# Redesigning a minibinder against an isochorismatase-like protein

The target was an isochorismatase-like domain-containing protein.

Target sequence: MNEAGLCDALLIIDLQNGVCYGETQLHHLDELIIRVNQKIECYHKAKRTIIFVQHNDADLVKNTQSWSLIPKLQTEKGTHFVQKQHANSFYQTDLDLILKKHQVQTIEICGAQTEYCIDATIKMAHGLGYRLFLEKSLTSTYDNDFMSARQTIGFYEGIWAQRFLTLV

Starting binder sequence: NSMTEEEYQALRAKQQELGARARAAGPKEADEIRQEAVDYILELYKKFPDSDVERMLEYLREAFDQ

Backbone model:
């Protein structure tokens, strides 16, 4: 994070209709949307790189409503849109090439789901040498058989902080 | 451009009004009213981008999450 409190790039993972509006709604989705739009506005005004990542699978088919980014997101301010078929946003995608083309060294990450695509992407980006930042509670997920969404978010933030990223 | 204290109190009052309407409504209408409350905050942030987003979110939570 630089003197303006912004990274070189904002990376927004999987905020798609089919991810965020499943059988229930993603934990604290409305607050997440508001905070992510705040980030988008800040990065856009600073003319920084804004990358949306979209997952594709049998339930998230390209050009369908489920695959589409949430309508309330300011996606028109996005610099790049990356399609992936695996949890790791770098695996078999152009993400690393895009980041290098823009000379990105610092990345702020947000999105869904905490324990899946966010975790996989954080660990890969760290291994590739990027310096990562995450605002507390800027990822989210659902309750699962072991933990509530809130517990999962806190558990993963505890793993990531000072080992993989700077938690802010 | 930040919101003034008066503008924060107006936001709080608006969120409380919307929360009361949602509690009196059926489930589908309550969801629509909550989305109206979210949109209201998003529009305010566009006008006052230096405002305290955490404070705005606190008012949303007060109004809708008990």
């Amino acid at each position: 994070m630089n003197e303006a409190g912004l990274c070189d790039a904002l990376l927004i993972i999987d905020l798609q209709n089919g991810v965020c509006y499943g059988e229930t709604q993603l934990h604290h989705l409305d607050e997440l949307i508001i905070r992510v739009n705040q980030k988008i506005e800040c990065y856009h005004k600073a003319k920084r790189t804004i990358i949306f990542v979209q997952h594709n699978d049998a339930d998230l088919v390209k050009n369908t409503q489920s695959w589409s980014l949430i309508p309330k997101l300011q996606t028109e301010k996005g610099t790049h849109f990356v399609q992936k078929q695996h949890a790791n946003s770098f695996y078999q995608t152009d993400l690393d090439l895009i980041l290098k083309k823009h000379q990105v060294q610092t990345i702020e990450i947000c999105g869904a789901q905490t324990e899946y695509c966010i975790d996989a992407t954080i660990k890969m980006a760290h291994g590739l040498g990027y310096r990562l930042f995450l605002e507390k509670s800027l990822t989210s997920t659902y309750d699962n058989d072991f933990m509530s969404a809130r517990q999962t978010i806190g558990f993963y933030e505890g793993i990531w902080a000072q080992r993989f990223l700077t938690l802010v | 451009n930040s919101m003034t204290e008066e503008e924060y109190q107006a936001l709080r009052a608006k969120q409380q009004e919307l929360g009361a309407r949602a509690r009196a409504a059926g489930p589908k209408e309550a969801d629509e009213i909550r989305q109206e409350a979210v949109d209201y905050i998003l529009e305010l942030y566009k006008k006052f981008p230096d405002s305290d987003v955490e404070r705005m979110l606190e008012y949303l939570r007060e109004a809708f999450d008990q």

Every structure and outcome here reflects a prediction model's view of the interface rather than a laboratory measurement.

## Round 1: V38Y

V38Y was predicted to impair binding severely. In the starting design, Val38 on the binder's second helix lay against the target's Asp30 and Ile34. With tyrosine there, the binder could not be placed reliably. A large aromatic ring probably did not fit where a small branched side chain had sat, and the starting sequence remained the working design.

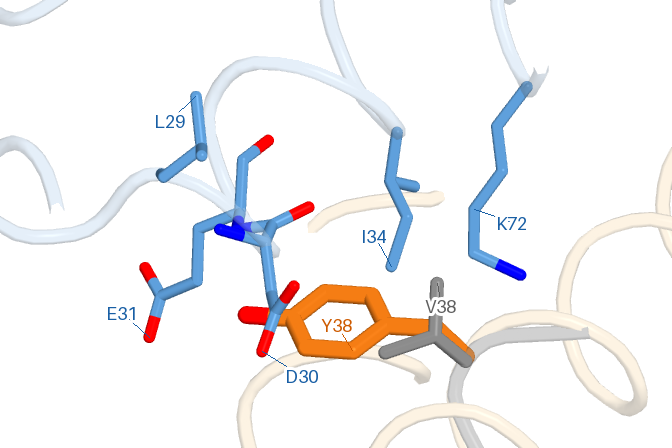
V38Y is overlaid on the earlier pose near target Asp30, Ile34 and Lys72, with the old side chain gray, the new one orange and target residues blue. These views use one predicted model apiece and draw its polar contacts as dashes; the text goes by what most predictions agree on, which may be fewer bonds.

## Round 2: L57I

L57I, in the third helix, was predicted to improve binding. Isoleucine kept leucine's contacts with the target's Glu31, Ile34 and Arg35, while binder Val38 gained a contact with target Lys72. The two side chains are equally large and nonpolar, so isoleucine's branch nearer the backbone may have seated the helices more snugly. Ile57 entered the working design.

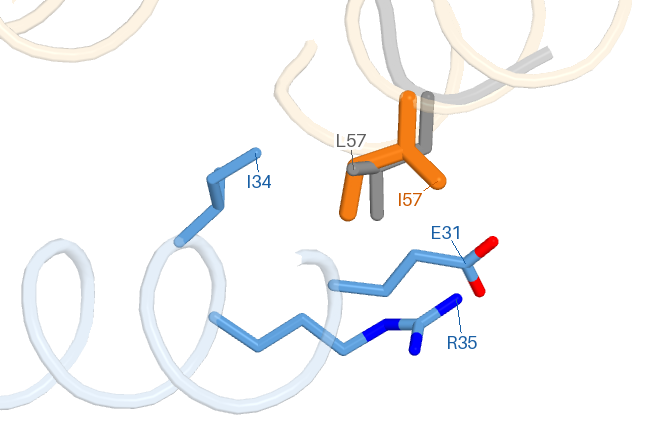
L57I is shown with target Glu31, Ile34 and Arg35.

## Round 3: F48Y

F48Y left predicted binding essentially unchanged. Neither ring made lasting contact with the target from this binder loop, so the added hydroxyl apparently had little to offer or disturb. The working design kept Phe48.

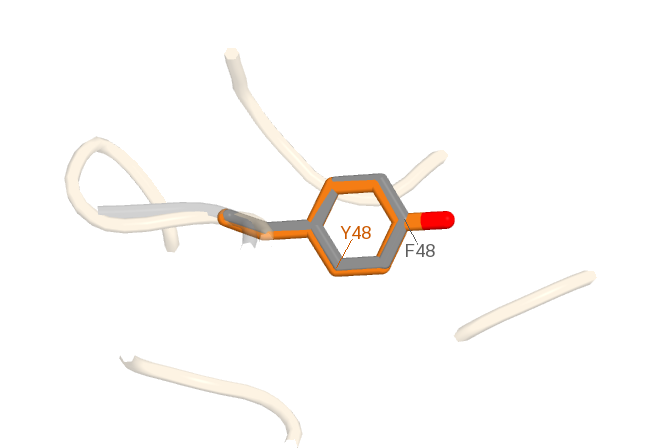
F48Y is shown with no target residue close enough to draw.

## Round 4: L42R and E54S

Together, L42R and E54S were predicted to weaken binding greatly. Binder Leu42, in the second helix, had rested against target Ile34, Asn37 and Lys72. Binder Glu54, in the third, had formed a salt bridge with target Arg35, though it also lay near the like-charged Glu135.

The variant had no dependable docked position and was dropped. Arginine may have brought an unwelcome positive charge toward the target's lysine, and serine could not replace the salt bridge, but the two effects could not be separated.

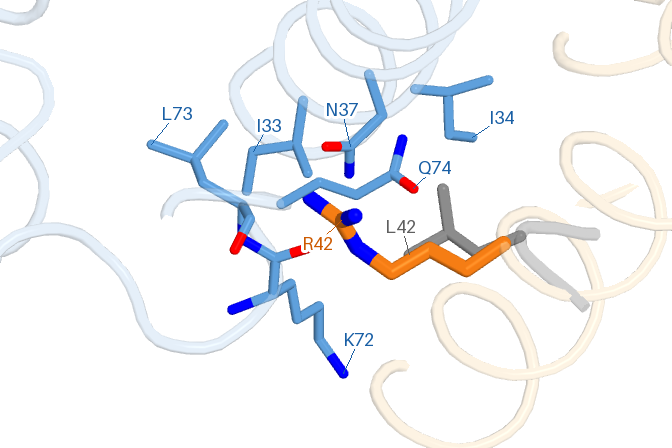
L42R is overlaid on the earlier pose near target Ile34, Asn37 and Lys72.

## Round 5: M56F

M56F was predicted to impair binding sharply. Met56, in the binder's third helix, had no steady contact with the target, yet phenylalanine left the whole docking arrangement uncertain. Direct contacts did not explain this, although a rigid ring might have disturbed how the binder's own helices fitted together. Methionine stayed.

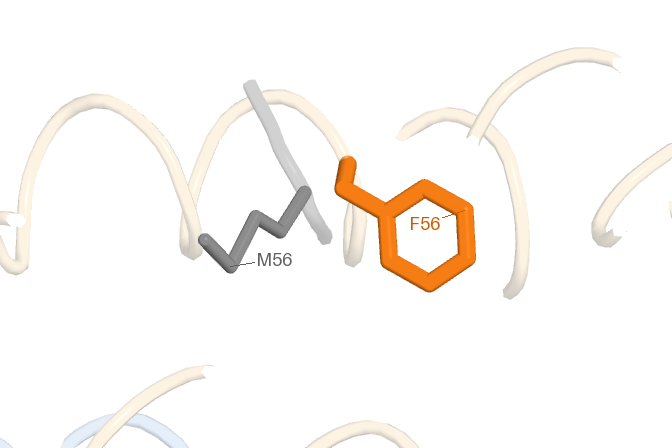
M56F is overlaid on the earlier pose, with no target residue near enough to draw.

## Round 6: L42M

With L42M, binding was predicted to weaken. Of leucine's partners on the target, methionine kept Lys72 but lost Ile34 and Asn37, and binder Val38 also parted from Lys72. Nonpolar character alone seemed insufficient here: branched leucine probably filled a space that the slimmer, more flexible methionine could not. Leu42 was retained.

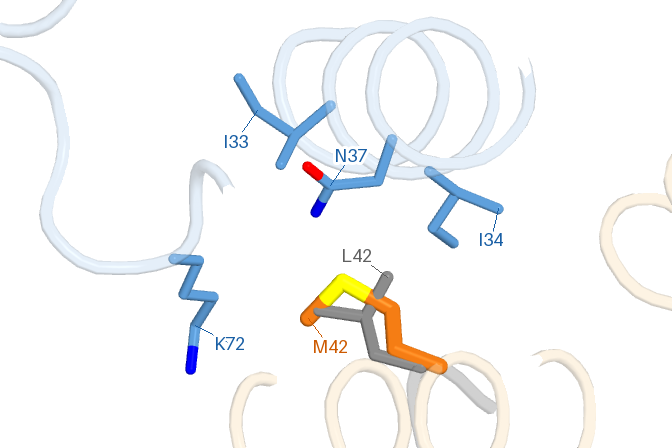
L42M is shown with target Ile33, Ile34, Asn37 and Lys72.

## Round 7: R34H and Q35Y

The pairing of R34H and Q35Y was predicted to impair binding heavily. Both of these second-helix residues had engaged the target's Asp30, Arg34 through a salt bridge and Gln35 through a hydrogen bond. Gln35 had also touched target Lys72.

No trustworthy complex emerged, and the pair was discarded. Histidine is shorter than arginine and mostly uncharged, while tyrosine is much bulkier than glutamine, so either could have spoiled the hold on the aspartate.

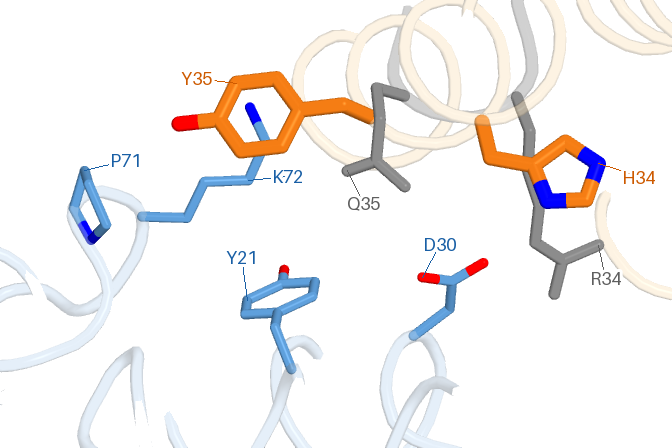
R34H and Q35Y are shown with target Tyr21, Asp30, Pro71 and Lys72.

## Round 8: M56V

M56V was predicted to strengthen binding substantially. Like methionine, valine made no steady contact with the target, but the interface shifted elsewhere. The backbone of binder Pro49 gained a hydrogen bond to target Gln38, and binder Val53 moved from that glutamine to target Arg35. Binder Val38 lost its contact with target Lys72, and binder Tyr45 lost its contact with target Glu41.

The effect was presumably indirect. Given the opposite result with phenylalanine, a smaller side chain may have let the third helix and the preceding loop settle more favorably. Val56 joined Ile57 in the working design.

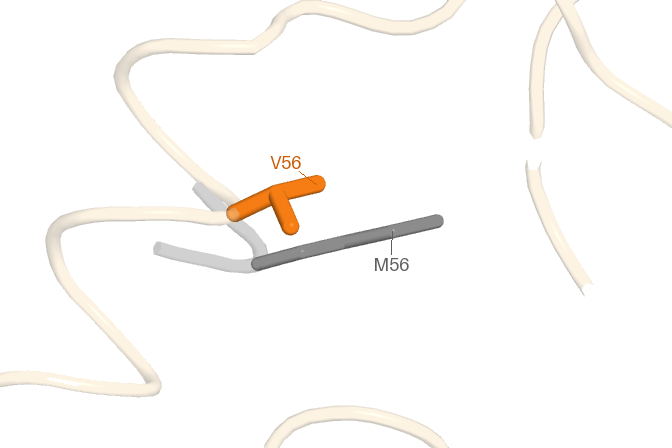
M56V is shown without target residues, since none lies close enough.

## Round 9: I57A

A large loss of binding was predicted for I57A. In the working design, binder Ile57 lay against target Glu31 and Ile34, and with alanine the binder found no convincing placement. A lone methyl group probably left a gap over the target's nonpolar Ile34, so isoleucine stayed.

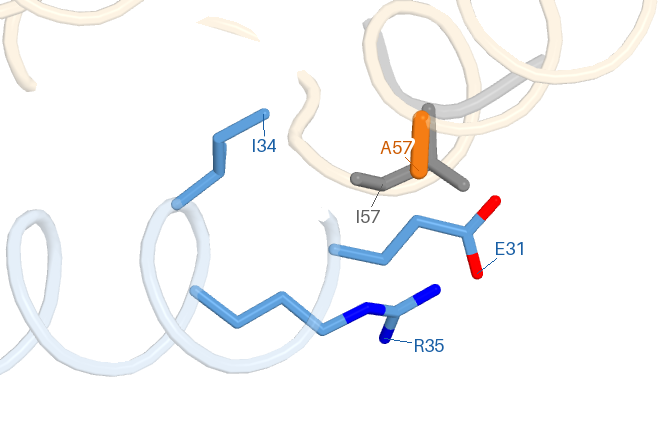
I57A is shown with target Glu31, Ile34 and Arg35.

## Round 10: R61I

R61I was predicted to weaken binding drastically. From the binder's third helix, Arg61 had lain along target Glu31 and formed a salt bridge with it, despite the nearby positive charge of target Arg35. Isoleucine gave no well-defined complex. Losing the reach and charge that suited the glutamate seemingly outweighed any relief from repulsion, and Arg61 was kept.

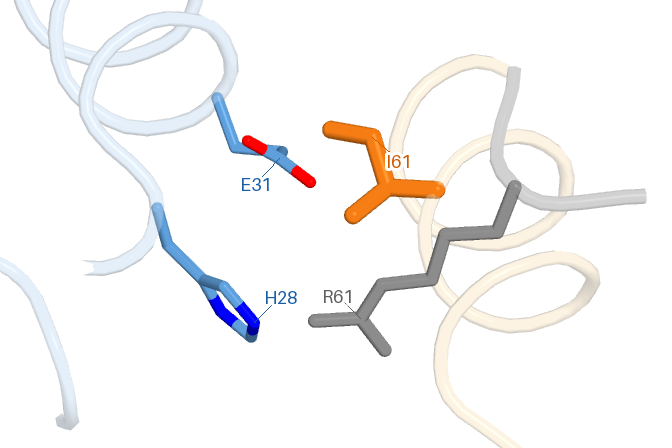
R61I is shown with target His28 and Glu31.

## Round 11: Y45Q and L60F

Y45Q and L60F together were predicted to improve binding. In the binder's second helix, Tyr45 had simply leaned on target Gln38. Glutamine kept that contact and added hydrogen bonds to Gln38 and to the backbone of target Ile34. In the third helix, Leu60 had only grazed target Ile34, whereas phenylalanine lay against target Asp30 and Glu31.

Elsewhere, binder Leu42 reached target Ile33, binder Val53 regained target Gln38, and binder Ile57 regained target Arg35, while binder Val38 lost target Ile34. The amide's hydrogen bonds and the ring's broader surface were both plausible contributors, but neither was tested alone. Both substitutions entered the working design.

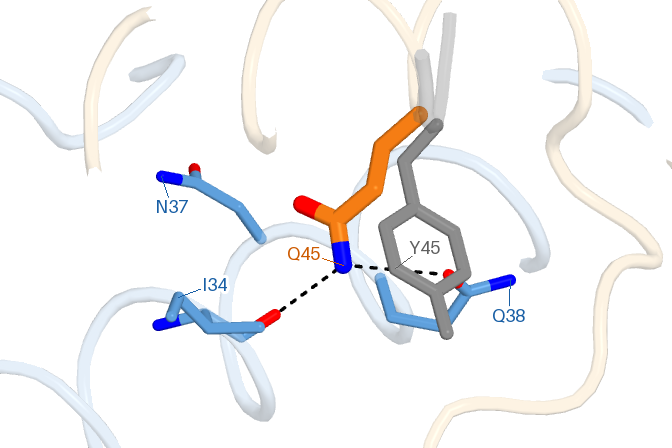
Y45Q is shown with target Ile34, Asn37 and Gln38.

## Round 12: I41E

I41E was predicted to impair binding profoundly. Ile41, in the binder's second helix, had made a nonpolar contact with target Ile34, and glutamate left the binder without a credible position. Burying a carboxylate against hydrocarbon is costly, and the target's acidic Asp30 and Glu31 may have added repulsion. The working design kept Ile41.

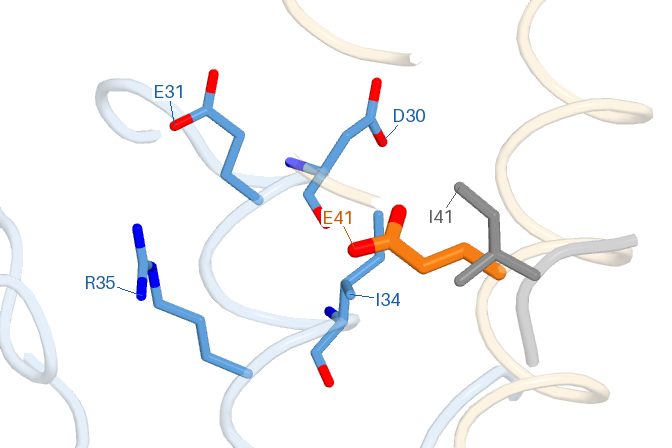
I41E is overlaid on the earlier pose near target Asp30, Glu31, Ile34 and Arg35.

## Round 13: E54H and I57E

Combining E54H with I57E was predicted to weaken binding. Histidine gave up binder Glu54's salt bridge to target Arg35 and only brushed target Glu135. The new Glu57 took over the bridge to Arg35 and still touched target Glu31, but lost isoleucine's contact with target Ile34.

The salt bridge to target Glu31 passed from binder Arg61 to binder Arg34, and binder Phe60 reached target Ile34. These replacements apparently did not make up for what was lost, though neither substitution could be blamed alone. Both were dropped.

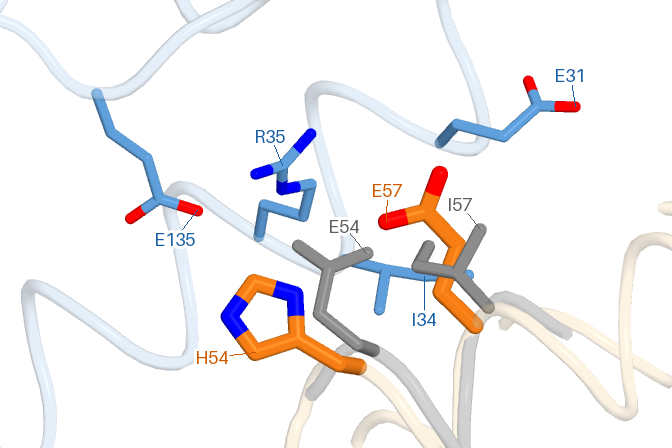
E54H and I57E are shown with target Glu31, Ile34, Arg35 and Glu135.

## Round 14: K46W and D65L

K46W with D65L was predicted to impair binding markedly. Lys46, late in the binder's second helix, had rested on target Glu41, whereas tryptophan only skimmed target Gln74 and Lys77. Near the binder's C terminus, leucine removed Asp65's like-charge encounter with target Glu31 but made little contact itself.

Binder Gln45 also lost its close fit against target Gln38, and binder Val53 left target Arg35. Any benefit from removing the repulsion was seemingly outweighed by a looser interface, and neither substitution was kept.

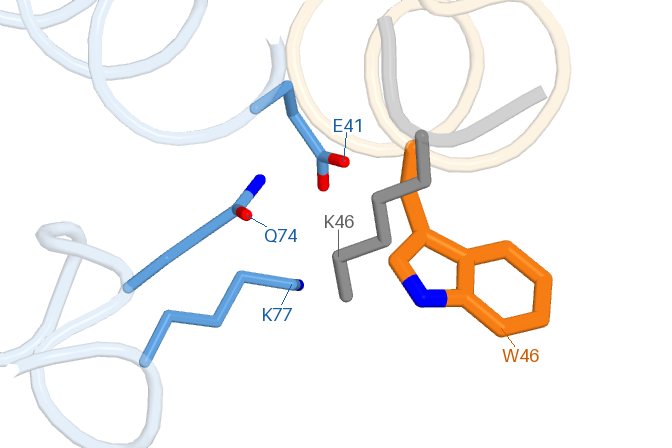
K46W is shown with target Glu41, Gln74 and Lys77.

## Round 15: K46M and I57T

Binding was predicted to weaken steeply with K46M and I57T, and the binder's placement became unreliable. Methionine removed the positive charge beside target Glu41. Threonine kept isoleucine's branching but offered a smaller, more polar side chain to target Glu31, Ile34 and Arg35. The earlier alanine result made binder position 57 a reasonable suspect, without clearing position 46. The working design was unchanged.

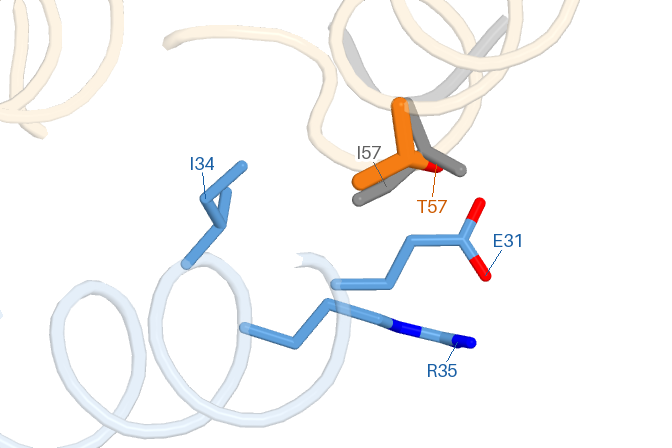
I57T is shown with target Glu31, Ile34 and Arg35.

## Round 16: Q35R

Q35R was predicted to impair binding. Binder Gln35 had hydrogen-bonded to target Asp30 and lain against target Lys72. Arginine formed no salt bridge with the aspartate and made only glancing contact with the lysine, although binder Lys46 picked up target Gln74. A neutral amide probably suited this spot between opposite charges better than a long, positive side chain did. Gln35 remained.

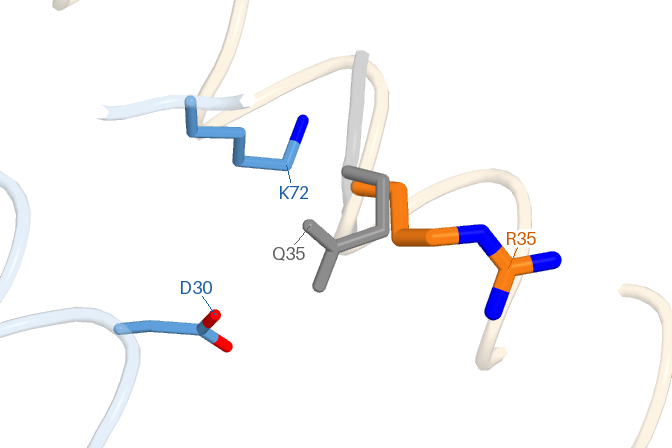
Q35R is shown with target Asp30 and Lys72.

## Round 17: D50Q

For D50Q, binding was predicted to weaken considerably. Asp50, in the loop between the binder's second and third helices, had formed a salt bridge with target Lys45. Glutamine lay against target Gln38 instead. Binder Pro49 lost its backbone hydrogen bond to that residue, and binder Leu42 and Val53 lost target Ile33 and Arg35, respectively.

A new hydrogen bond from binder Gln35 to target Lys72 and renewed contact between binder Val38 and target Ile34 did not compensate. The salt bridge may have anchored the loop, and Asp50 was retained.

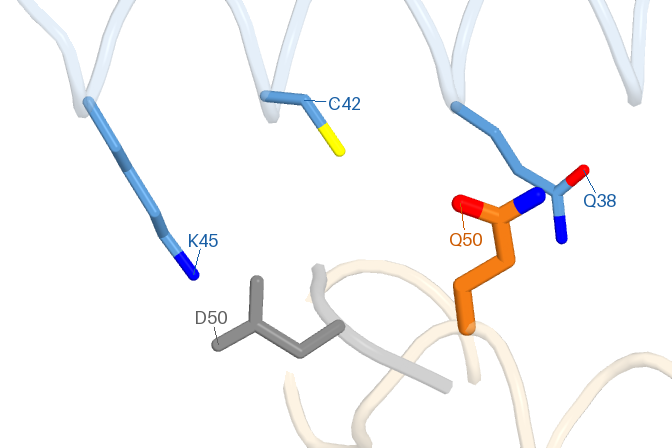
D50Q is shown with target Gln38, Cys42 and Lys45.

## Round 18: V38K

V38K was predicted to impair binding severely. Binder Val38 had sat against target Asp30, which might seem a natural partner for lysine, yet the variant could not be docked with confidence. As with tyrosine, the larger side chain probably lacked room, and the nearby target Lys72 may also have repelled it. Valine stayed.

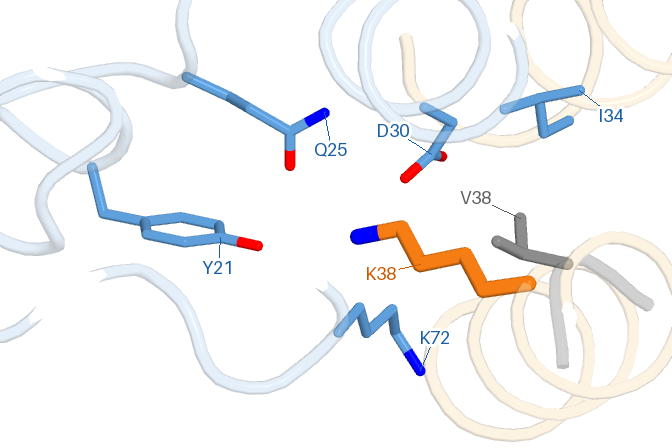
V38K is overlaid on the earlier pose near target Asp30, Ile34 and Lys72.

## Round 19: F48Y and R61Y

F48Y and R61Y together were predicted to weaken binding. Binder residue 48 again made no steady contact with the target. Binder Tyr61 still lay along target Glu31 but replaced the salt bridge with a hydrogen bond, and binder Asp65 no longer sat close to that glutamate.

Because F48Y had been neutral in an earlier design, R61Y was the likelier cause. Tyrosine seemed to preserve more of arginine's role than isoleucine had, while still lacking its charge. Neither substitution was adopted.

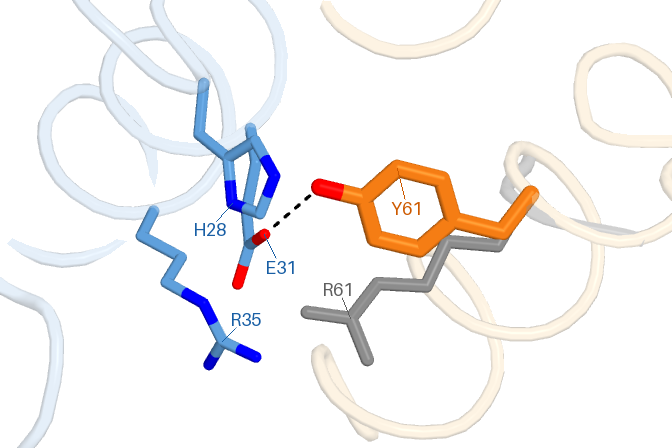
R61Y is shown with target His28, Glu31 and Arg35.

## The final design

The best design was the one reached in round 11, carrying Y45Q, M56V, L57I and L60F. It had a confidently modelled interface and was predicted to bind far better than the starting design.

Final binder sequence: NSMTEEEYQALRAKQQELGARARAAGPKEADEIRQEAVDYILELQKKFPDSDVERVIEYFREAFDQ

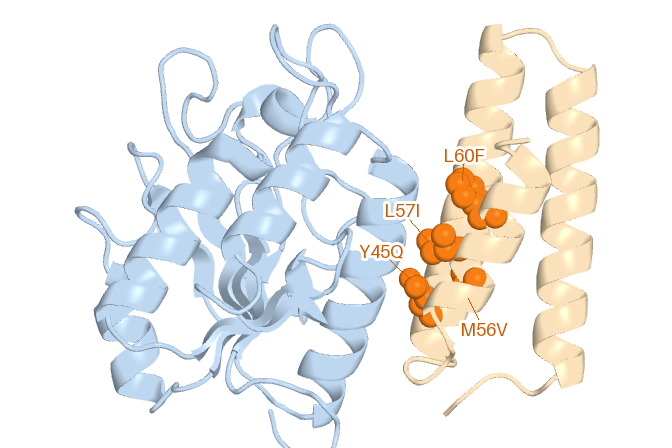
The final complex is shown with the target pale blue, the binder pale orange and the side chains that differ from the start as orange spheres.

## What this target wants from a binder

The predictions favored well-fitted nonpolar side chains around the target's Ile34, supplied by binder Ile41, Leu42 and Ile57. Beside them, a compact valine suited binder position 38. Gln45, which hydrogen-bonded to target Gln38 and the Ile34 backbone, and Phe60, which covered target Asp30 and Glu31, were favored as a pair. Away from the target, a small side chain at binder position 56 was preferred.

Around this center, the predictions favored complementary charges, most clearly binder Arg61 for target Glu31 and binder Asp50 for target Lys45. Binder Arg34, Asp39 and Glu54 also bridged to target Asp30, Lys72 and Arg35, respectively, though their individual value was not isolated. Between target Asp30 and Lys72, neutral glutamine served better than arginine at binder position 35.

The changes to avoid, according to the predictions, were added bulk at binder positions 38 and 56, a negative charge at 41, methionine in place of leucine at 42, a much smaller side chain at 57, and loss of the charge at 50 or 61.